Designing an antibody Fv against flagellar FliJ

The target is the flagellar FliJ protein of an unclassified Endozoicomonas: MSKVQRLEKAQSALEKKSQLTKREKQHAEQSLASLNSQKELLNDARKSCDSRPGEKLSSLSCWGRNQFVELLADVSVLLEEKIKAESGNLEQINQRLEEERRMTSGVEHLKNKETEKQQQKQLRDELQETDRLLQRTPR

The starting Fv, numbered sequentially along each chain: VH: QVQLVQSGAEVKKPGASVKVSCKASGYNFLEGLIHWVRQAPGQRLEWMGDIFPLLNMTGYNQKFKGRVTITRDTSASTAYMELSSLRSEDTAVYYCARDLLGRIDSWGQGTLVTVSS VL: DIVMTQSPLSLPVTPGEPASISCRSRQSAPPSNGNKGFAWYLQKPGQSPQLLIYKVSNRASGVPDRFSGSGSGTDFTLKISRVEAEDVGVYYCFQSMGYPHTFGGGTKLEIK

The two are predicted to dock like this:
């Protein structure tokens, strides 16, 4: 297998790895979006619990219900911890993608240099063969 | 009176999935967490995961590596636990239980799941 | 995982005498929710678990006052001041201070 062929194979492997890492990123982004949606629902539920007497309230109303208010506060802490953890996970995935991008650029650079090297060698070989044929031809 | 009624016993082959239901009554289903806990014959209780139905917010024991999915149907006041890729060691009684502020005071009757070839 | 170690594993008791069950965690899990995450359960033969003590020391509704809980940090204790025949079963401690939530290995209380 030639040097260019080995570099092309490495390039293909890096592309597969990057595709897998991008799938991980999508999953993490979807997870974080879900957590943020839950945060919005939590905030809505907490606003319901803060409604003043006499306001029309949904079936989820918890005015005067100290236990449910405390539950929502506890869940808020848990949810923020989950959001922080998933945000950290996404940052780590982004760092891996940047590493993979650098490796891909490096392989492409090496492949271009090796391809140029082979093209120059081929040109030299063609010039030498032309000179050989011209020296055989009687004038 | 808080009551959690679970679906009936199931017999499954390895590799299959099981979905156990847990219907809640006597309280507002949205106002507490539901835990799922299992107990293999002669073994300790083992926490599998939970759900807060209001938010559809779940937490899982990573021991199960994503084989467990906990869901709910708010209109039916019912929580579900689905365990996939069953193995013989998954033979156990599966419980649901209601949690309010660290007080898990109401348990379902248990659902025996038997995994055999 | 927070490993909960119960002792003793088996506890034969003469009726009317006291009993004490210990539960220790390997990690000091800070009580982020003010001790909300520690409980004791009794599972009588053939039954679902039933809550005895929540938040370390609070008796659940309907639990006789002969049951008491105490502890902090890594060490928790369930005491029964006078054991009765109806107290037979397996006792489990439980923590919800960290994920995953975990149960102790159980203590089988028997009448001798």
């Amino acid at each position: 297998m030639s040097k260019v062929q080995r570099l092309e194979k490495a390039q293909s492997a890096l592309e597969k790895k990057s595709q897998l890492t991008k799938r991980e990123k999508q999953h993490a982004e979807q997870s974080l979006a879900s957590l943020n949606s839950q945060k919005e629902l939590l905030n809505d539920a907490r606003k319901s619990c803060d409604s003043r007497p006499g306001e029309k309230l949904s079936s989820l109303s918890c005015w005067g219900r100290n236990q449910f208010v405390e539950l929502l506060a506890d869940v808020s802490v848990l949810l923020e911890e989950k959001i922080k953890a998933e945000s950290g996970n996404l940052e780590q995935i982004n760092q891996r993608l940047e590493e993979e991008r650098r490796m891909t650029s490096g392989v492409e650079h090496l492949k271009n240099k090796e391809t140029e090297k082979q093209q120059q060698k081929q040109l030299r070989d063609e010039l030498q063969e032309t000179d050989r044929l011209l020296q055989r031809t009687p004038r | 009176q808080v009551q959690l009624v679970q679906s009936g016993a199931e017999v499954k082959k390895p590799g299959a999935s099981v979905k156990v239901s847990c219907k809640a009554s006597g309280y507002n289903f949205l106002e507490g967490l539901i835990h799922w806990v299992r107990q293999a014959p002669g073994q300790r209780l083992e926490w599998m995961g939970d759900i807060f139905p209001l938010l559809n917010m779940t937490g899982y024991n990573q021991k199960f590596k994503g084989r467990v999915t906990i869901t709910r149907d708010t209109s039916a006041s019912t929580a579900y636990m689905e365990l996939s890729s069953l193995r013989s060691e998954d033979t156990a009684v599966y419980y649901c239980a209601r949690d309010l502020l660290g007080r898990i005071d109401s348990w379902g009757q248990g659902t025996l799941v038997t995994v055999s070839s | 995982d927070i490993v909960m170690t119960q002792s003793p594993l088996s506890l034969p008791v003469t009726p009317g005498e006291p009993a004490s069950i210990s539960c220790r965690s390997r990690q000091s899990a800070p009580p982020s929710n003010g001790n909300k995450g520690f409980a004791w359960y009794l599972q009588k033969p053939g039954q679902s678990p039933q809550l005895l003590i929540y938040k370390v020391s609070n008796r659940a509704s309907g639990v006789p006052d002969r049951f008491s809980g105490s502890g902090s940090g890594t060490d928790f204790t369930l005491k029964i001041s006078r054991v009765e025949a109806e107290d037979v079963g397996v006792y489990y401690c439980f923590q919800s201070m960290g994920y995953p939530h975990t149960f102790g290995g159980g203590t089988k209380l028997e009448i001798k």

Every structure and every effect on binding described here comes from computation, not from an experiment.

What happens when heavy-chain G102R is combined with light-chain Y99F? The glycine has no steady contact with the target, and the tyrosine rests against target L78.

Prediction: Computed binding goes up, and this variant becomes the running best. R102 forms a salt bridge with target D74, and F99 lies against target K82 and A85. The pose shifts: heavy-chain D50 pairs with target K82, and heavy-chain L54 and M57 reach target F68 and L42, respectively. Heavy-chain E31 loses its salt bridge to target R65, and heavy-chain N56 its backbone hydrogen bond to target Q38. The new charge pairs may outweigh these losses, but neither mutation can be credited alone.

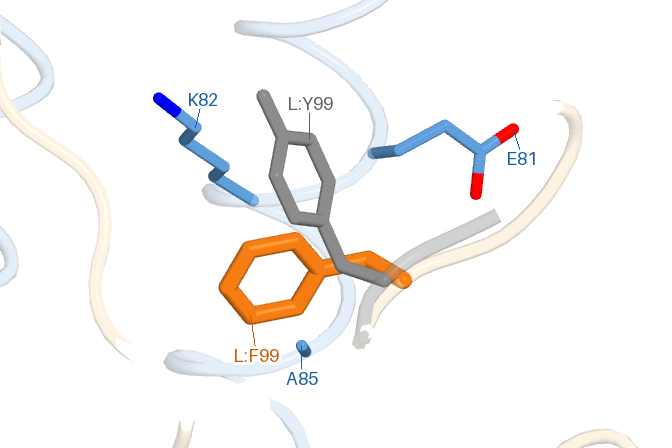
Light-chain Y99F near target E81, K82 and A85, with the old binder laid onto the new pose, the old side chain gray, the new one orange and target residues blue. Dashes in these pictures mark polar contacts in a single prediction; the description keeps to bonds found in a majority of the models.

Heavy-chain F52 sits against target L71, L72 and V75, and heavy-chain L101 against target E70 and L71. How does a variant with F52W and L101N fare?

Prediction: The predicted effect is strongly negative, and no reliable pose emerges. Tryptophan may be too large for this hydrophobic patch, or asparagine too polar beside target L71.

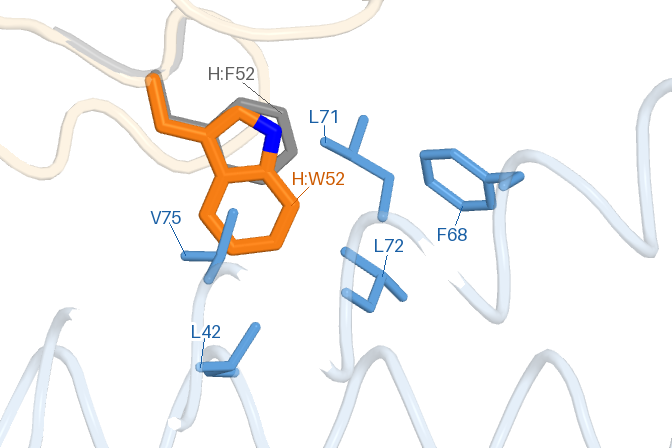
Heavy-chain F52W, overlaid on the earlier pose, with target L42, F68, L71, L72 and V75.

What about heavy-chain F52I, on that same patch, together with heavy-chain G59L, where the glycine only grazes target K82?

Prediction: Computed binding goes down sharply, and the Fv cannot be placed with confidence. Isoleucine keeps the hydrophobicity but may miss the ring's flat packing surface, while leucine could crowd the space that glycine leaves open.

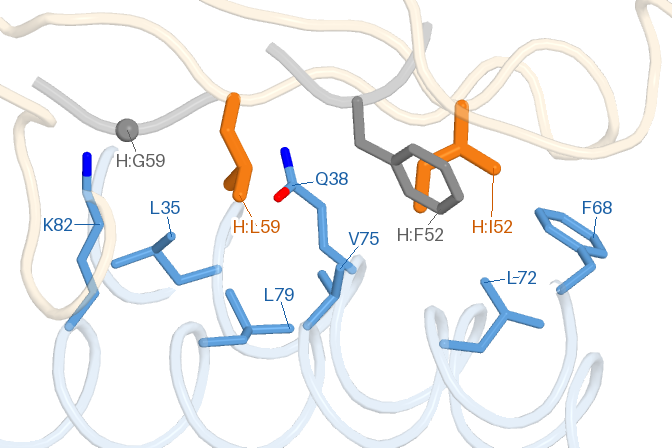
Heavy-chain F52I and G59L with target L35, Q38, F68, L72, V75, L79 and K82.

Heavy-chain R102 and light-chain K36 both form salt bridges with target D74. What follows from mutating them together, as R102L and K36E?

Prediction: The pair is computed to be highly unfavorable, with no dependable pose. A likely reason is that target D74 loses both positive partners and faces a negative charge instead.

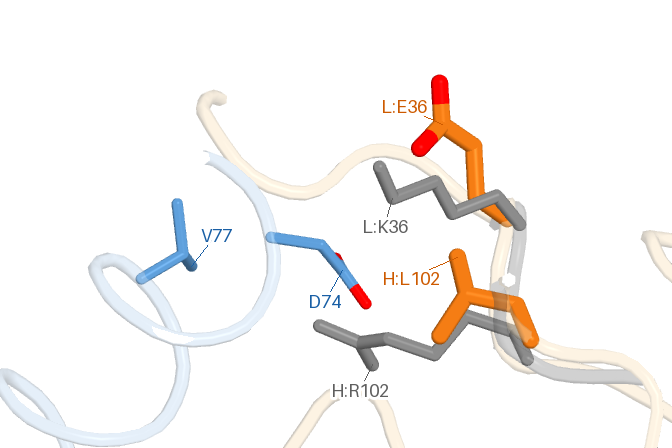
Heavy-chain R102L and light-chain K36E, overlaid on the earlier pose, with target D74 and V77.

What does heavy-chain L101M do alone, replacing the leucine that touches target E70 and L71?

Prediction: Computed binding goes down steeply. Methionine is also hydrophobic, though unbranched and more flexible, and without a trustworthy pose there are no contacts to explain so large a drop.

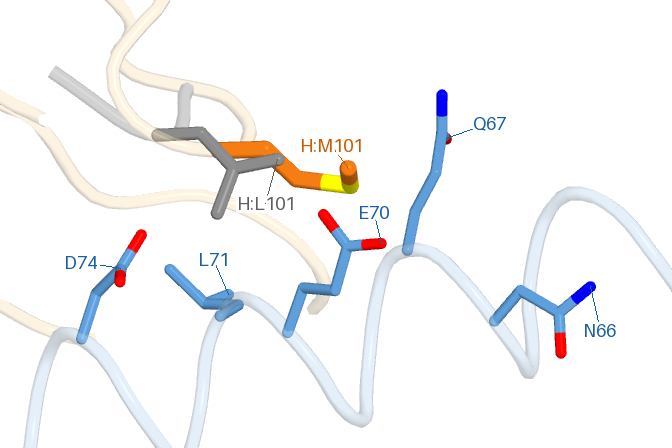
Heavy-chain L101M with target N66, Q67, E70, L71 and D74.

Light-chain F99 lies against target K82 and A85. How does F99L compare?

Prediction: The predicted effect is large and negative, and the binding mode becomes uncertain. Leucine may be too small to cover the alanine and the lysine's hydrocarbon stem as the ring does.

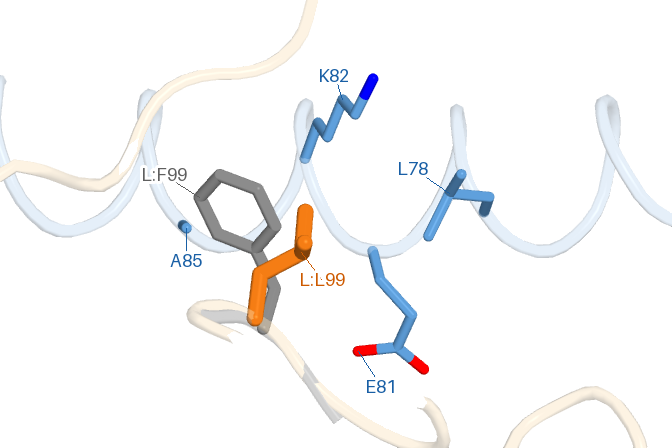
Light-chain F99L, overlaid on the earlier pose, with target L78, E81, K82 and A85.

What if heavy-chain F52A is paired with heavy-chain T58L? The phenylalanine covers target L71, L72 and V75, while the threonine just brushes target L35, Q38 and K82.

Prediction: This variant is computed to be very unfavorable and has no convincing pose. Alanine probably leaves a gap over the hydrophobic patch, although T58L may share the blame.

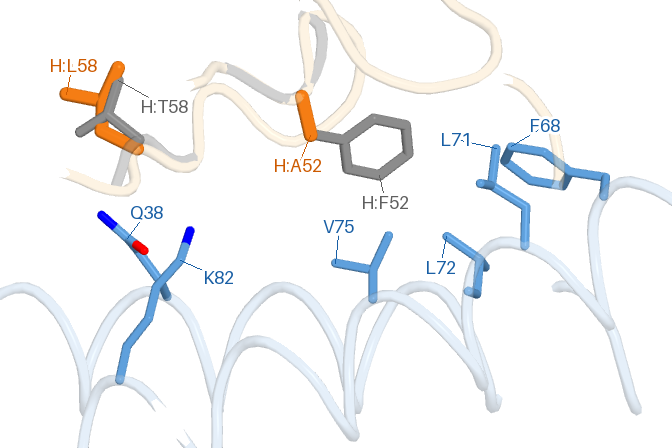
Heavy-chain F52A and T58L, overlaid on the earlier pose, with target Q38, F68, L71, L72, V75 and K82.

How does heavy-chain F52L fare by itself, exchanging the ring on target L71, L72 and V75 for an aliphatic side chain?

Prediction: Computed binding goes far down, and the pose is unresolved. Here the loss belongs to position 52 alone, suggesting that the patch needs phenylalanine's shape as well as its hydrophobicity.

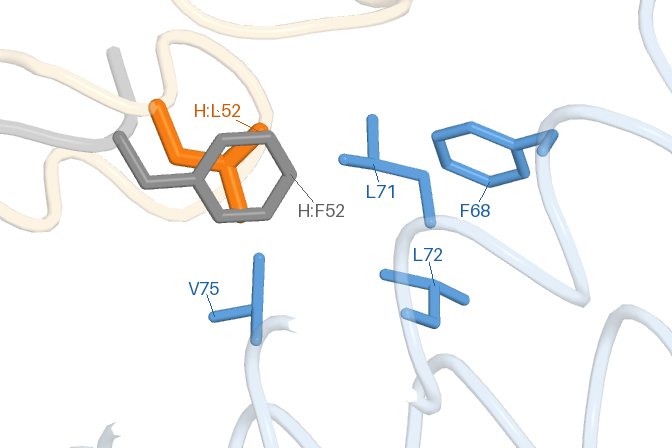
Heavy-chain F52L with target F68, L71, L72 and V75.

Heavy-chain M57 touches target Q38, L42, V75 and L79. What is the effect of M57L?

Prediction: The predicted effect is positive, and L57 joins the running best. Of those partners, the leucine keeps only target Q38, so the contacts do not explain the gain. One possibility is that a less flexible side chain costs less to hold in place.

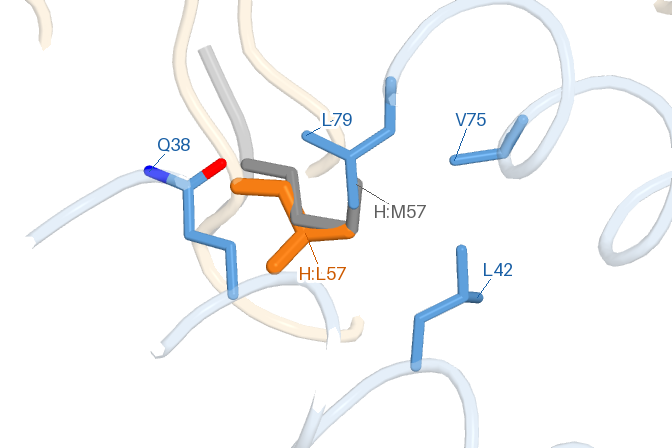
Heavy-chain M57L with target Q38, L42, V75 and L79.

Heavy-chain D50 makes a salt bridge with target K82. Which way does D50Y move the design?

Prediction: Computed binding goes down substantially. The tyrosine meets target L78, but the salt bridge is gone, and light-chain F99 parts from target E81 and A85. Heavy-chain T58 moves its backbone hydrogen bond from target Q38 to K82, and heavy-chain L55 picks up target L41. The new packing apparently cannot make up for the lost charge pair and light-chain contacts.

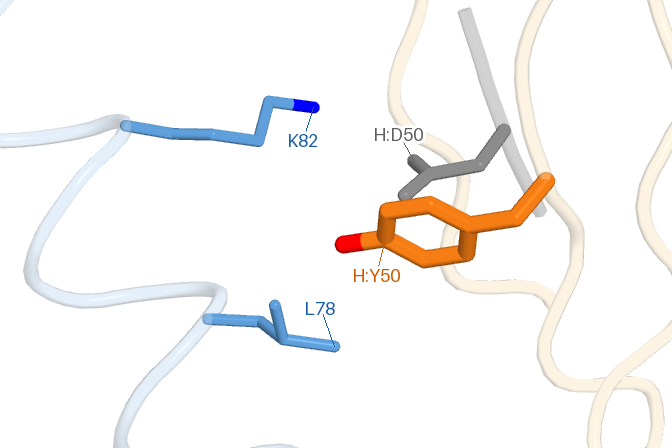
Heavy-chain D50Y with target L78 and K82.

With heavy-chain L57 now in place, what does heavy-chain L101M do? The leucine at 101 still touches target E70 and L71.

Prediction: Computed binding is essentially unchanged, and the running best keeps L101. Methionine holds both contacts and adds target D74. Since the same mutation is very costly alongside heavy-chain M57, its effect seems to depend on the rest of the design, or the predictions may be unsteady here.

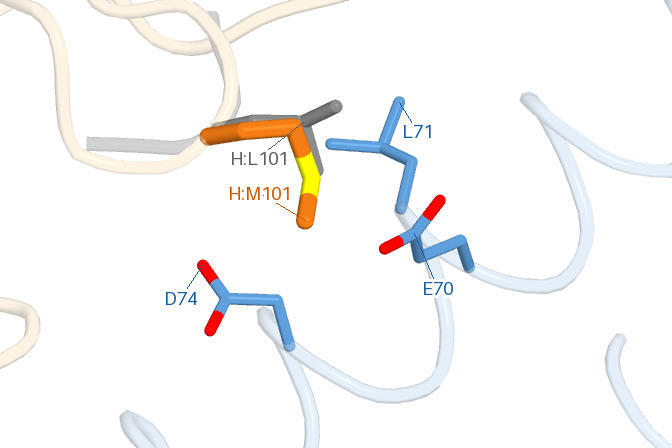
Heavy-chain L101M with target E70, L71 and D74.

Heavy-chain L54 contacts target L60 and F68, while heavy-chain R102 pairs with target D74 and leans on target L78. What comes of L54W with R102N?

Prediction: The combination is computed to be strongly unfavorable, leaving no credible pose. Asparagine is short and uncharged, so it cannot keep the salt bridge, and tryptophan may crowd its neighbors; either could be responsible.

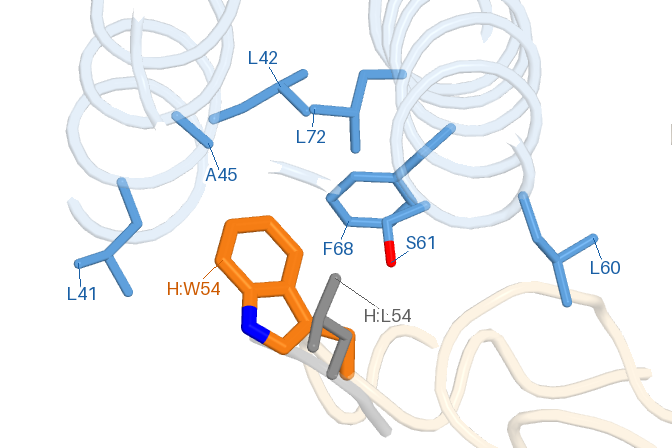
Heavy-chain L54W with target L41, L42, A45, L60, S61, F68 and L72.

Light-chain G98 makes only glancing contact with target E81. What does G98R bring?

Prediction: The predicted effect is about neutral, and the mutation is not kept. The arginine also just skims target E81, so an opposite charge nearby does not guarantee a salt bridge.

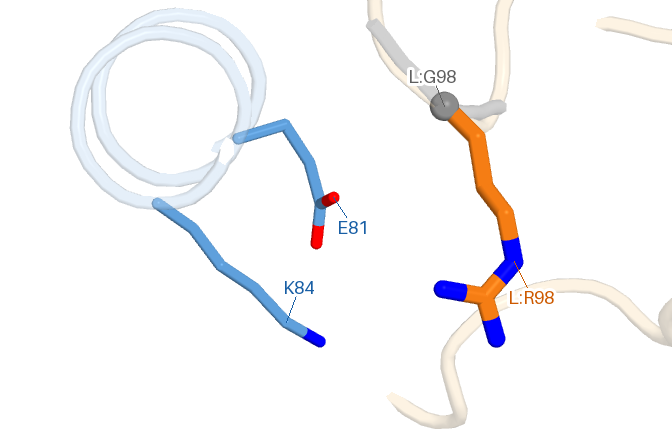
Light-chain G98R with target E81 and K84.

Heavy-chain L55 rests on target L42 and A45, and heavy-chain L101 on target E70 and L71. How do L55V and L101R work out together?

Prediction: Computed binding goes down by a wide margin, and the complex cannot be modelled reliably. Valine may fall short of its partners, and arginine, despite the nearby target E70, may suit target L71 poorly. The two effects cannot be separated.

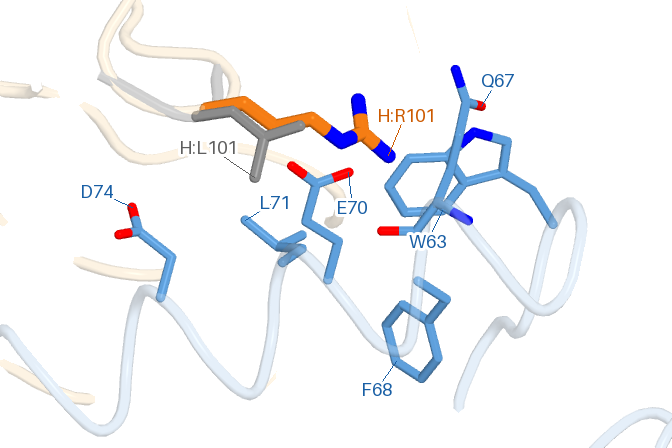
Heavy-chain L101R, overlaid on the earlier pose, with target W63, Q67, F68, E70, L71 and D74.

What about heavy-chain L30G with heavy-chain G32S? The leucine has no lasting target contact, and the glycine scarcely reaches target L71.

Prediction: The pair is computed to be favorable, and both mutations enter the running best. Neither new residue steadily touches the target, but heavy-chain E31 now lies against target F68, and heavy-chain L100 against target L71. The benefit may be indirect, through a reshaped first heavy-chain loop that lets nearby residues settle.

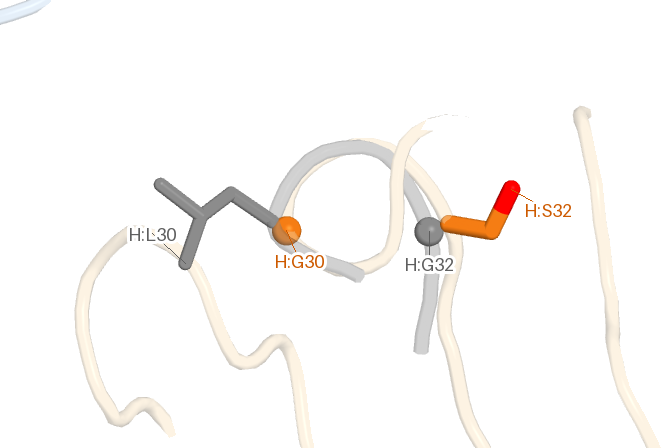
Heavy-chain L30G and G32S, with no target residue close enough to be drawn.

Heavy-chain L54 touches target F68, and light-chain F99 spans target E81, K82 and A85. What is the result of L54G together with the reversion F99Y?

Prediction: The predicted effect is heavily negative. G54 only grazes target L60, Y99 contacts target L78, E81 and K82, and light-chain K36 loses its salt bridge to target D74. Lost packing on target F68, the ring's altered contacts and the broken charge pair could all contribute.

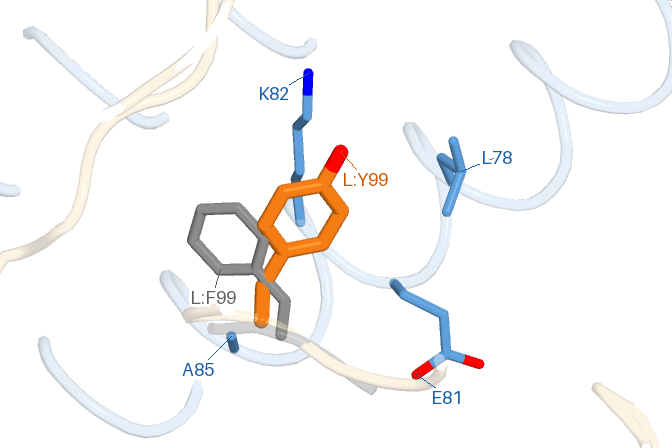
Light-chain F99Y with target L78, E81, K82 and A85.

Heavy-chain L33 lightly brushes target L78, and heavy-chain L100 sits against target L71. How does a variant with L33F and L100M compare?

Prediction: Computed binding goes down, and the running best stands. F33 settles against target V75 and L78, but M100 has no steady target contact, and heavy-chain L57 loses its contact with target L42, which the running best has. Those losses seem to outweigh what the ring adds.

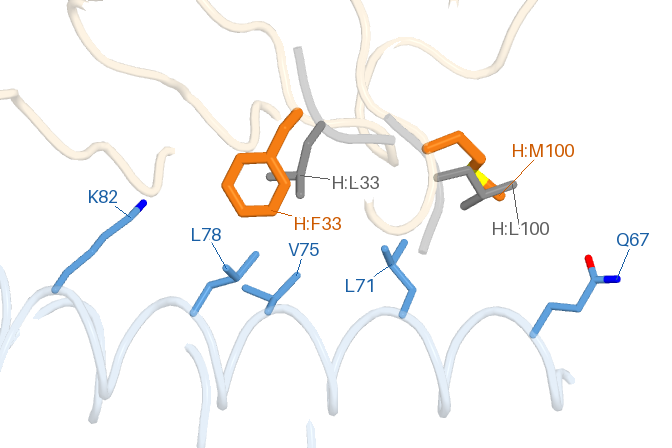
Heavy-chain L33F and L100M with target Q67, L71, V75, L78 and K82.

The overall best carries heavy-chain L30G, G32S, M57L and G102R with light-chain Y99F. Its predicted binding is far better than that of the starting Fv, and its interface is modelled with moderate confidence.

Its sequence: VH: QVQLVQSGAEVKKPGASVKVSCKASGYNFGESLIHWVRQAPGQRLEWMGDIFPLLNLTGYNQKFKGRVTITRDTSASTAYMELSSLRSEDTAVYYCARDLLRRIDSWGQGTLVTVSS VL: DIVMTQSPLSLPVTPGEPASISCRSRQSAPPSNGNKGFAWYLQKPGQSPQLLIYKVSNRASGVPDRFSGSGSGTDFTLKISRVEAEDVGVYYCFQSMGFPHTFGGGTKLEIK

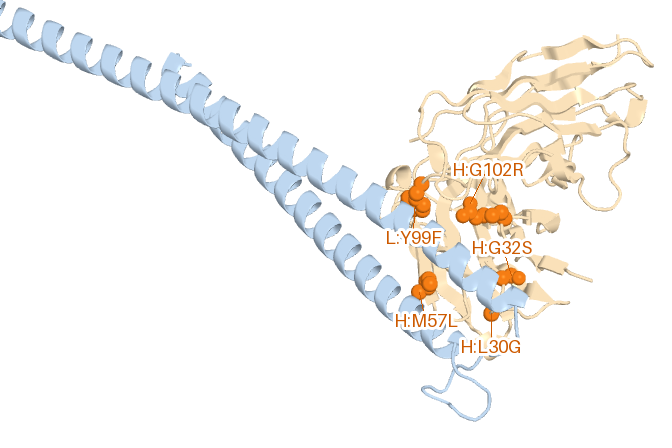
The whole final complex, with the target pale blue, the binder pale orange and side chains that differ from the start as orange spheres.

On this largely helical site, the predictions favor closely fitted hydrophobic side chains flanked by salt bridges. Single mutations support phenylalanine over leucine at heavy-chain 52, against target L71, L72 and V75, and at light-chain 99, against target E81, K82 and A85. They also support leucine over methionine at heavy-chain 57, beside target Q38 and L42. Heavy-chain leucines 54, 55, 100 and 101 complete the packing over target L42, A45, F68, E70 and L71, though the evidence for them comes mostly from paired mutations.

For charge, the predictions favor aspartate at heavy-chain 50 facing target K82, and positive side chains at heavy-chain 102 and light-chain 36 facing target D74. The final model also has heavy-chain E31 paired with target R65 again, and heavy-chain Q62 hydrogen-bonded to target E86. Glycine and serine at heavy-chain 30 and 32 are favored as a pair, probably indirectly. The changes to avoid are replacing either phenylalanine, giving up a salt bridge to target D74 or K82 for extra packing, and treating hydrophobic side chains as interchangeable.